Minibinder changes against a hemerythrin-like domain

Target, a hemerythrin-like domain-containing protein from Gammaproteobacteria: MVPPILEPNSNPQPHDIDSEHQVQIGLLNALCDAVECDEDAAAIQDILDQLVSYSELHFMSEQLLMRMYAYPDYDDHVRDHDEMTDRLREIRDRVVNGEQSFALANAHSMKLFLLSHIRSRDHDLGAYLQRMQGAET

Starting binder, 87 residues: MEELYKRIKNDPEARELLKKLRDRAALYFGKSSKWKRGKRPELSEEAAKEVKKRVLRPLAIVEEIARGGEDDEELKEIVRELIEILQ

The two are predicted to dock like this:
């Protein structure tokens, strides 16, 4: 499978569902960059605090939408959200306790997990919500 | 029939999720003495703006439903508090 071509300043994917995750993806990219460049613990902690805060609120807002529209795959979607939140909190806790190498070991895999979640589960949720909102017209 | 209204009014998980969302939003954005000013991470102005927008989207639907509902004062109050926090 050939991955999509990504260009600077290019238009988003045709369905543009990923625009809702641009901040989250950006924070994960910043985390990966900071750990790869061996930035100090305070800088890494600040990125992780923002990422946890943003993700918790974002996930809960999605979960509320899923309840509102009786999304059939709610349980699986929430399970991913819980796993992502737990992983982010663990990385943050380890960095606070001086284990910056844990962030180095786990930042890229966390990014891949989030991207996979967006491309599969959030894509399916977006399509479902669009059908349900259109059916109300 | 408004299926969304019936679903939220009769869904204890949705109500608990709204309460959790209020509590987390208050932690990160609460400004008055009514809301705790605990230690909170500072989101960038852009990240704060975006997450508030995402949270307000479902709340606008709940607020409209609550205005049309008769006697769900708990739901109305949770939504009011969330909107206050996010301003």
């Amino acid at each position: 499978m050939v991955p999509p071509i990504l260009e600077p300043n290019s238009n988003p994917q045709p369905h543009d569902i990923d625009s809702e995750h641009q901040v989250q993806i950006g924070l994960l990219n910043a985390l990966c960059d900071a750990v790869e460049c061996d930035e100090d613990a305070a800088a890494i902690q600040d990125i992780l605090d923002q990422l946890v805060s943003y993700s918790e609120l974002h996930f809960m807002s999605e979960q509320l939408l899923m309840r509102m529209y009786a999304y059939p795959d709610y349980d699986d979607h929430v399970r991913d959200h819980d796993e992502m939140t737990d992983r982010l909190r663990e990385i943050r806790d380890r960095v606070v306790n001086g284990e910056q190498s844990f962030a180095l070991a786990n930042a890229h895999s966390m990014k891949l997990f989030l991207l996979s979640h967006i491309r599969s589960r959030d894509h399916d949720l977006g399509a479902y919500l669009q059908r349900m909102q259109g059916a109300e017209t | 029939m408004e299926e969304l209204y019936k679903r939220i009014k009769n869904d204890p998980e949705a109500r608990e999720l709204l309460k959790k969302l209020r509590d987390r939003a208050a932690l990160y954005f609460g400004k008055s003495s009514k809301w705790k000013r605990g230690k909170r991470p500072e989101l960038s102005e852009e990240a704060a703006k975006e997450v508030k927008k995402r949270v307000l989207r479902p709340l606008a639907i709940v607020e409209e439903i609550a205005r049309g509902g008769e006697d769900d004062e708990e739901l109305k109050e949770i939504v009011r508090e969330l909107i206050e926090i996010l301003q």

The site is mostly helical. Binder helix 1 and the beginning of helix 2 lie near target R67, M68 and Y69. Helix 2 continues along target L64, M60, L57 and S53, while helix 3 faces target E20, V23, Y54 and L65. All structures and outcomes here are computed, so each verdict comes from a prediction rather than an experiment. Each mutant is built on and compared with the template, the best design so far.

Mutant 1. The change is S44->A in binder helix 3, where the serine only grazes target Q50. It is predicted to strengthen binding. A44 is just as far from close contact, so its own interactions do not explain the gain, though alanine's greater preference for helices may help. Elsewhere, binder Y28 settles against target Y54 and loses its hydrogen bond to target E56. This mutant becomes the template.

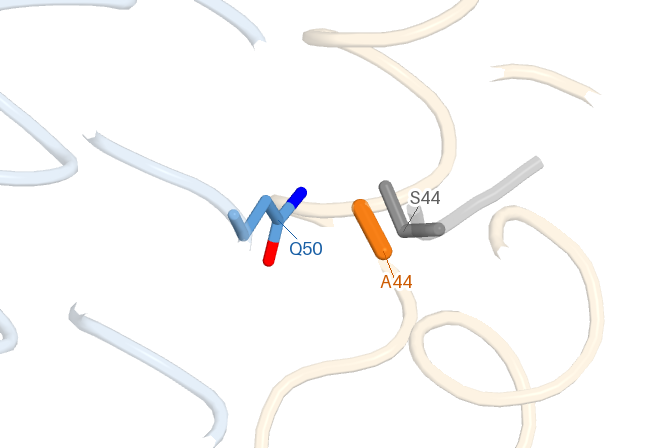
S44->A beside target Q50, with the old side chain in gray, the new one in orange and target residues in blue. Here and below, any dashes link polar atoms that lie close in one sampled model; a bond that most other predictions lack is treated as absent in the text.

Mutant 2. The changes are R54->F in helix 3 and E84->K in helix 4. The arginine forms a salt bridge with target E20 and rests against target H58 and S61, while the glutamate has no lasting target contact. Their modelled effect is to boost binding. F54 gives up the salt bridge but lies against target E20, Y54, L57 and H58, and binder E50 and K53 gain hydrogen bonds to the target's E20 backbone and S19, respectively. K84 stays off the interface. A flat, nonpolar ring among aromatic and aliphatic neighbours is the likelier cause, although neither change is tested alone. Both enter the template.

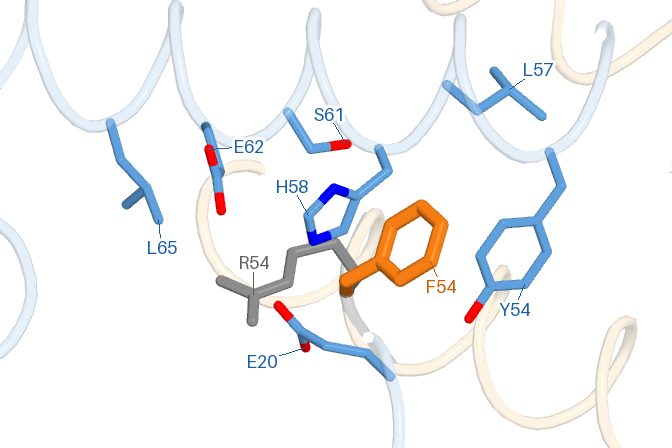
R54->F among target E20, Y54, L57, H58 and S61.

Mutant 3. The change is I8->L in helix 1, where the isoleucine sits against target M68. The prediction classes this variant as affinity-lowering. L8 only brushes target L64 and M68, and more distant contacts disappear, including binder L21 with target M60 and the salt bridge from binder R40 to target E39. Leucine has the same volume but branches farther from the backbone, which may fit less well in this template's surroundings. The template keeps I8.

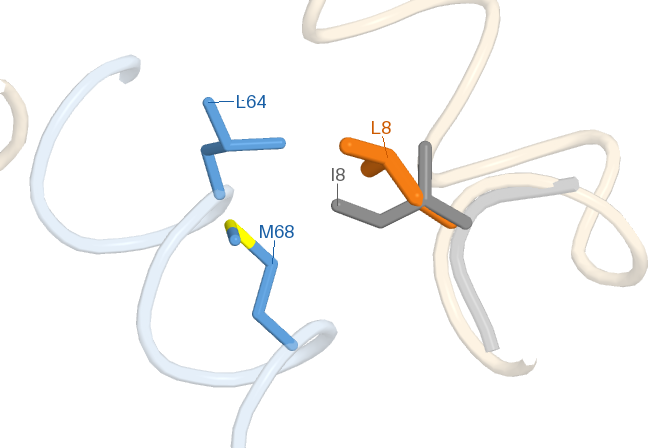
I8->L near target L64 and M68.

Mutant 4. The changes are L4->I in helix 1 and L43->Y in helix 3. The first leucine touches target M68 and Y69, and the second touches target L27. In the model, binding worsens. I4 keeps both partners, whereas Y43 hardly reaches target L27, and the neighbouring binder K39 and R40 lose their contacts with target A43 and E39. The bulky tyrosine may suit this spot poorly, but the two effects cannot be separated. Neither change is kept.

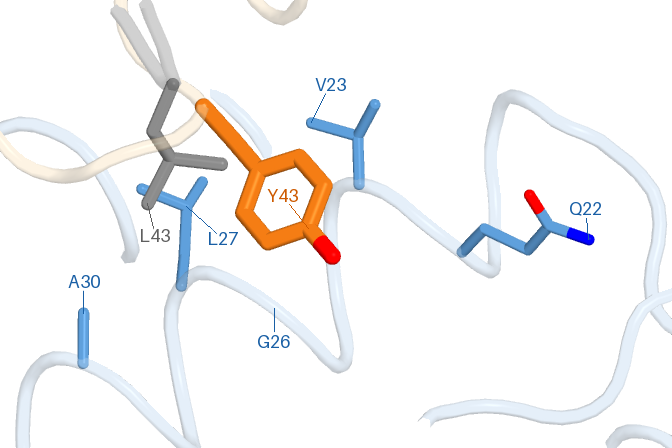
L43->Y beside target V23, G26, L27 and A30.

Mutant 5. The change is V62->A in helix 3, trimming a side chain that rests on target M68. The computed result is neutral. A62 retains only a glancing contact with that methionine, and binder E13 picks up a hydrogen bond to target Y74. The valine's contribution seems small or easily offset. The template stands.

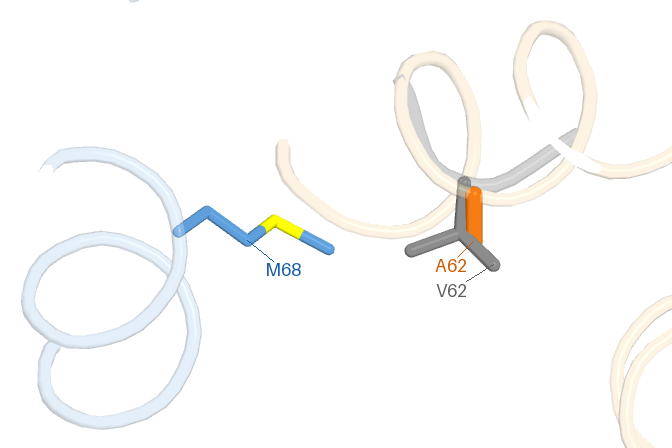
V62->A next to target M68, with the old binder overlaid on the new pose.

Mutant 6. The changes are D11->N in the first loop, plus A44->V and I61->A in helix 3. The aspartate makes a salt bridge with target R67, the alanine skims target Q50, and the isoleucine contacts target M68 and Y69. With these in place, the binder is expected to bind about as well as before. N11 loses the salt bridge, A61 largely withdraws from its partners, and V44 remains marginal. New contacts from helix 2, such as binder W35 with target S53, may compensate. None of the changes is carried forward.

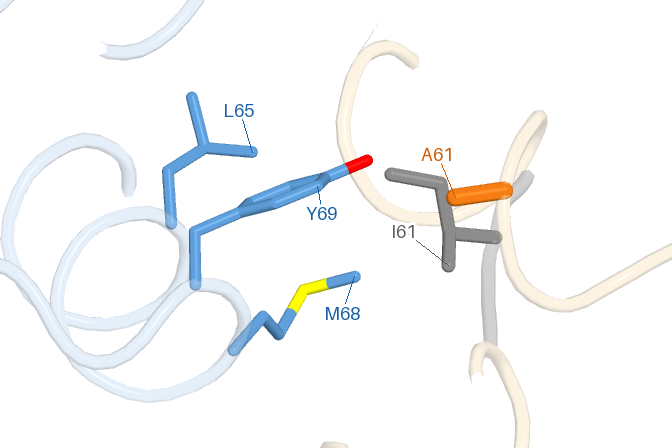
I61->A near target L65, M68 and Y69.

Mutant 7. The changes are Y28->F in helix 2 and E50->N in helix 3. The tyrosine lies across target S53, Y54 and L57. The glutamate hydrogen-bonds to target S19 and the E20 backbone and touches target V23 and Y54, but sits close to the like charge of target E20. The pair leaves predicted binding essentially unchanged. F28 keeps the same neighbours, suggesting that the ring matters more than the hydroxyl. N50 preserves the bond to target S19 and removes the charge repulsion, perhaps balancing its loss of the backbone bond and of target V23. The template stays as it is.

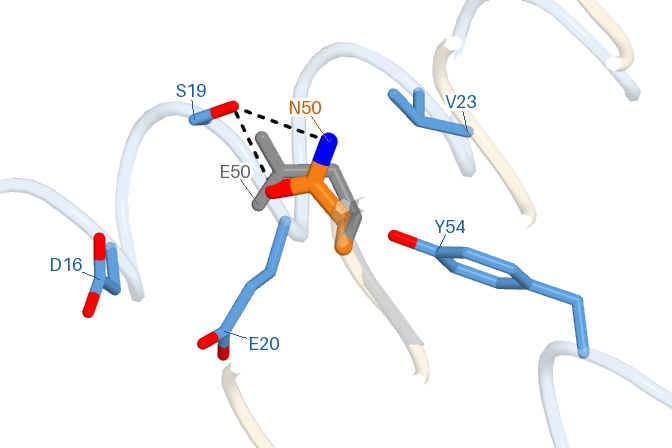
E50->N among target S19, E20, V23 and Y54.

Mutant 8. The change is K39->M in the loop between helices 2 and 3, where the lysine leans on target A43. In the prediction it sharply reduces binding. The pose shifts, leaving M39 loosely near target V23, L27 and Q50. Binder K34 loses its salt bridge with target D46, and binder W35 leaves target D49. This end of the site is acidic, so a positive lysine plausibly helps position the loop in a way that neutral methionine cannot. K39 is retained.

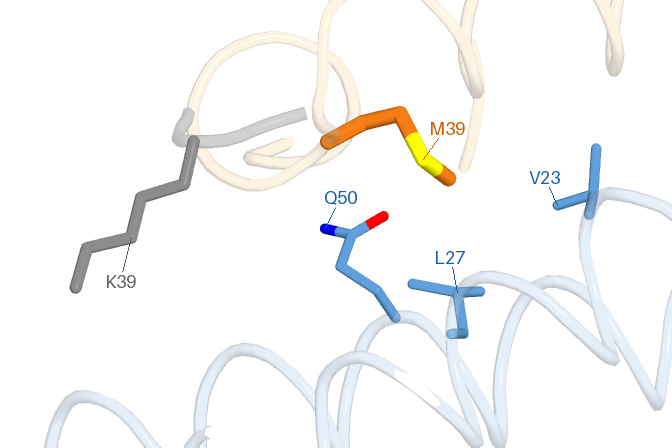
K39->M near target V23, L27 and Q50, with the old binder overlaid on the new pose.

Mutant 9. The changes are K39->H in that loop, with F54->Y and P58->M in helix 3. The lysine touches target A43, the phenylalanine target E20, Y54, L57 and H58, and the proline target S61, L64, L65 and M68. This variant is computed to have lower affinity. H39 keeps target A43 and adds a backbone hydrogen bond to target D46, yet binder K34 again loses its salt bridge. The new tyrosine stays by target E20 but trades its other partners for target S61 and L65, while M58 loses target S61. A weaker loop charge, a displaced ring or the longer side chain at 58 could each be responsible. All are set aside.

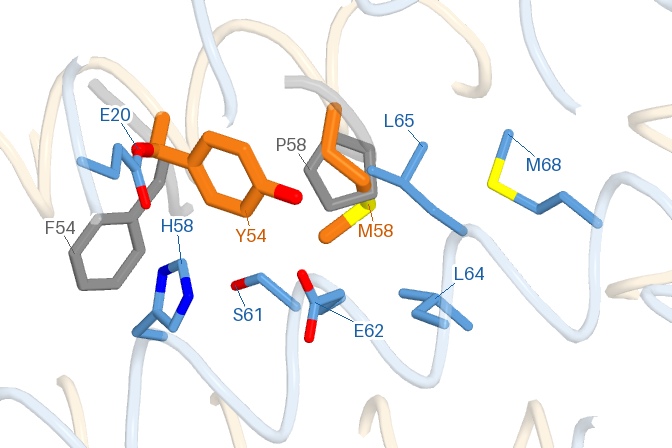
F54->Y and P58->M by target E20, H58, S61, L64, L65 and M68, with the old binder overlaid on the new pose.

Mutant 10. The changes are R7->A in helix 1 and R24->A in helix 2. R7 hydrogen-bonds to the backbone of target M68 and touches target A70, while R24 pairs with target E56 and lies over target L57 and M60. Modelled binding holds. A7 has no persistent contact, and A24 loses the salt bridge but still meets both hydrophobic residues. These polar links appear to add little, possibly because water competes for them. The template is unchanged.

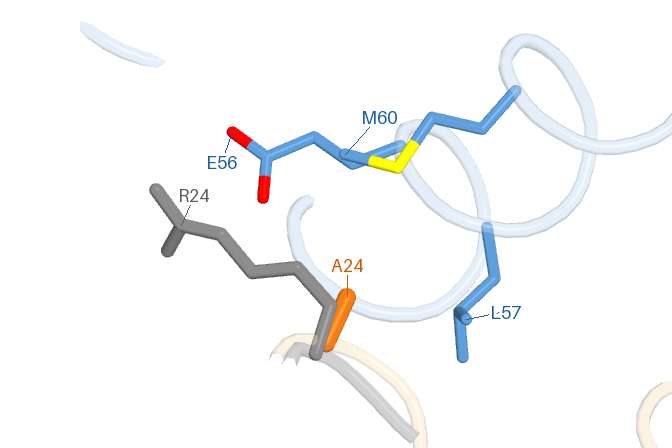
R24->A beside target E56, L57 and M60.

Mutant 11. The changes are W35->S in helix 2 and P58->M in helix 3. The tryptophan covers target D49 and Q50, and the proline meets target S61, L64, L65 and M68. The predicted outcome is a large setback. S35 makes no stable contact, M58 reaches only target L64, and the salt bridge between binder K34 and target D46 is gone. Removing the broad indole surface probably loosens this end of the interface. However, M58 also appears in mutant 9 and may share the blame. Neither change is adopted.

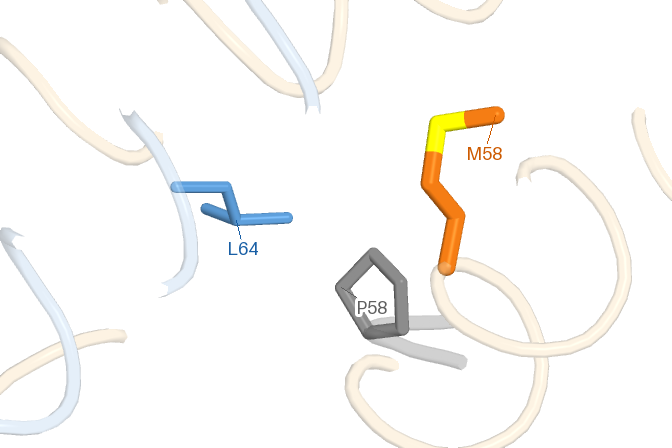
P58->M next to target L64, with the old binder overlaid on the new pose.

Mutant 12. The changes are I8->L in helix 1, P58->A in helix 3 and I83->K in helix 4. I8 contacts target M68, P58 contacts target S61, L64, L65 and M68, and I83 has no steady partner on the target. The model suggests that this binder binds better. L8 now lies against target R67 and M68, and binder Y5 also reaches target M68. A58 only grazes target L64, and K83 remains away from the target. Replacing a proline within a helix restores a backbone hydrogen-bond donor, and a small alanine may let nearby helices settle. Since I8->L alone fares worse in mutant 3, its effect either depends on context or is outweighed here. All three changes enter the template.

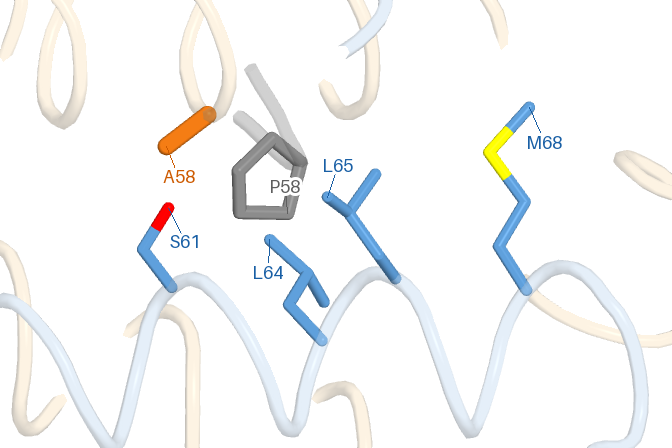
P58->A near target S61, L64, L65 and M68.

Mutant 13. The changes are A25->D in helix 2, with E50->H and F54->L in helix 3. The alanine is just within reach of target L57. The glutamate hydrogen-bonds to target S19 and touches target E20, V23 and Y54, and the phenylalanine spans target E20, Y54, L57, H58 and S61. Together the changes are predicted to weaken binding greatly. D25 makes no sustained contact, H50 touches only target S19 and V23 without the hydrogen bond, and L54 keeps only target E20 and L57. Binder Y28 also comes away from target Q50, S53 and Y54. A charge beside a leucine and reduced coverage of the target's tyrosine are both plausible causes. The template is retained.

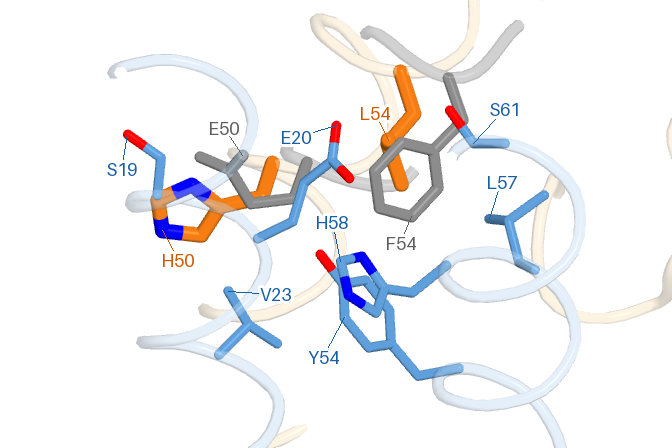
E50->H and F54->L among target S19, E20, V23, Y54, L57 and H58.

Mutant 14. The changes are G30->K and S32->A in helix 2 and L56->E in helix 3. None of the original residues holds a contact with the target. Their computed effect is to leave binding about where it was. The replacements make no lasting contacts either, which probably explains why new charges are tolerated. They are not carried forward.

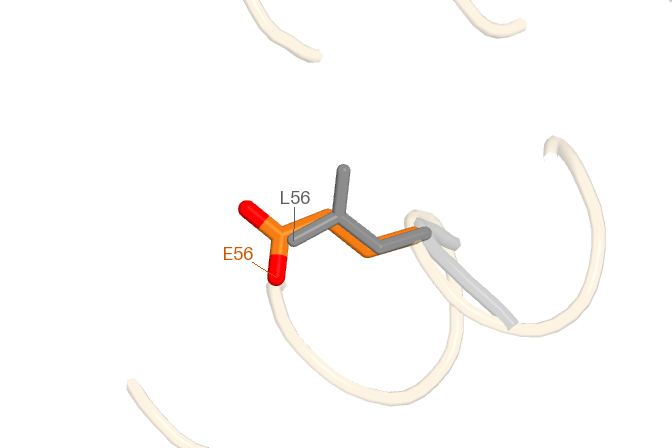
L56->E, with no target residue close enough to be drawn.

Mutant 15. The change is L4->A in helix 1, where the leucine rests against target Y69. The variant is modelled as affinity-preserving. A4 touches target M68 instead, and binder E13 regains a salt bridge with target R67. A large side chain seems unnecessary at this edge of the interface. The template keeps L4.

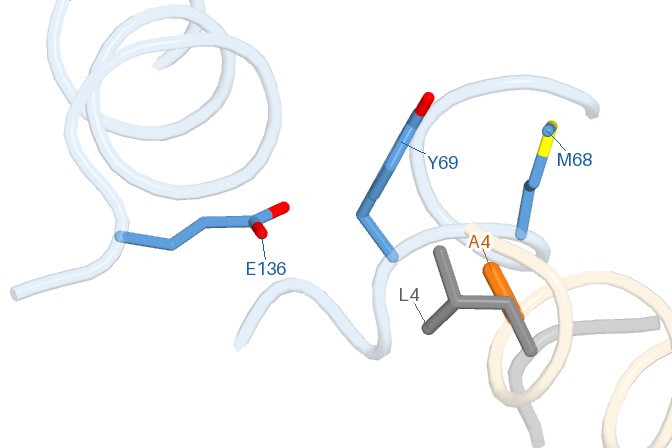
L4->A near target M68, Y69 and E136.

Mutant 16. The changes are K34->E in helix 2 and L43->V in helix 3. The lysine forms a salt bridge with target D46, and the leucine sits against target G26 and L27. Predicted binding holds steady. E34 disengages, V43 keeps target L27, and binder Y28 loses a hydrogen bond to target Q50. The K34 salt bridge thus looks dispensable, so its loss in mutants 8, 9 and 11 is more likely a symptom than a cause. The template remains.

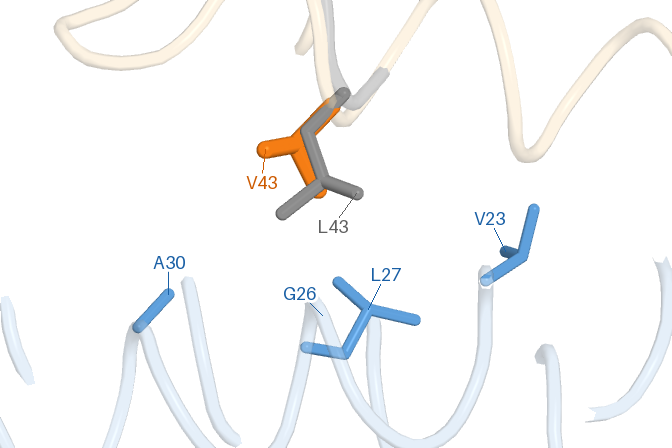
L43->V beside target V23, G26, L27 and A30.

The best design is mutant 12, carrying I8->L, S44->A, R54->F, P58->A, I83->K and E84->K. It is predicted to bind far better than the starting binder, with a confidently modelled interface.

Final binder: MEELYKRLKNDPEARELLKKLRDRAALYFGKSSKWKRGKRPELAEEAAKEVKKFVLRALAIVEEIARGGEDDEELKEIVRELKKILQ

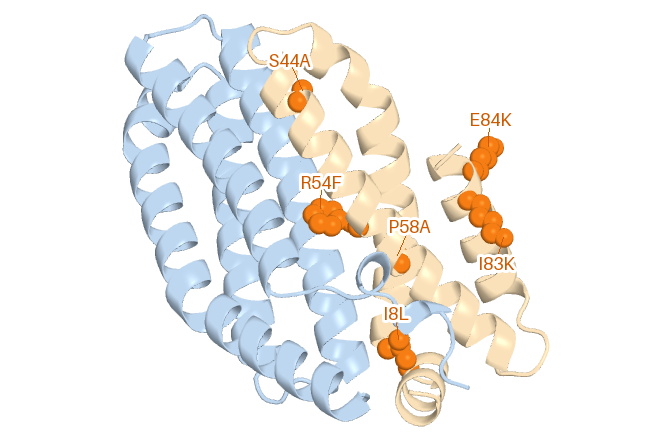
The whole final complex, with the target in pale blue, the binder in pale orange and side chains that differ from the start as orange spheres.

The predictions favor nonpolar coverage of target Y54, L57, M60, L64 and M68. At the centre they favor phenylalanine at binder 54 and an aromatic ring at binder 28, supported by binder L17, L18, L21 and V51, which are never varied. At the acidic end they favor lysine at binder 39 and probably tryptophan at 35. Alanine suits binder 44 and, in combination, 58. Binder 43 accepts leucine or valine, and 50 accepts glutamate or asparagine, both able to hydrogen-bond to target S19. Leucine at binder 8 is favored only alongside A58 and K83.

Binder positions 4 and 62 tolerate trimming, and the salt bridges from binder 11, 24 and 34 appear optional in the combinations tried. The clearest change to avoid is methionine at binder 39. Binder D25, S35, H39, Y43, H50, L54, Y54 and M58 also warrant caution, although each is seen only alongside other changes in mutants with weaker predicted binding.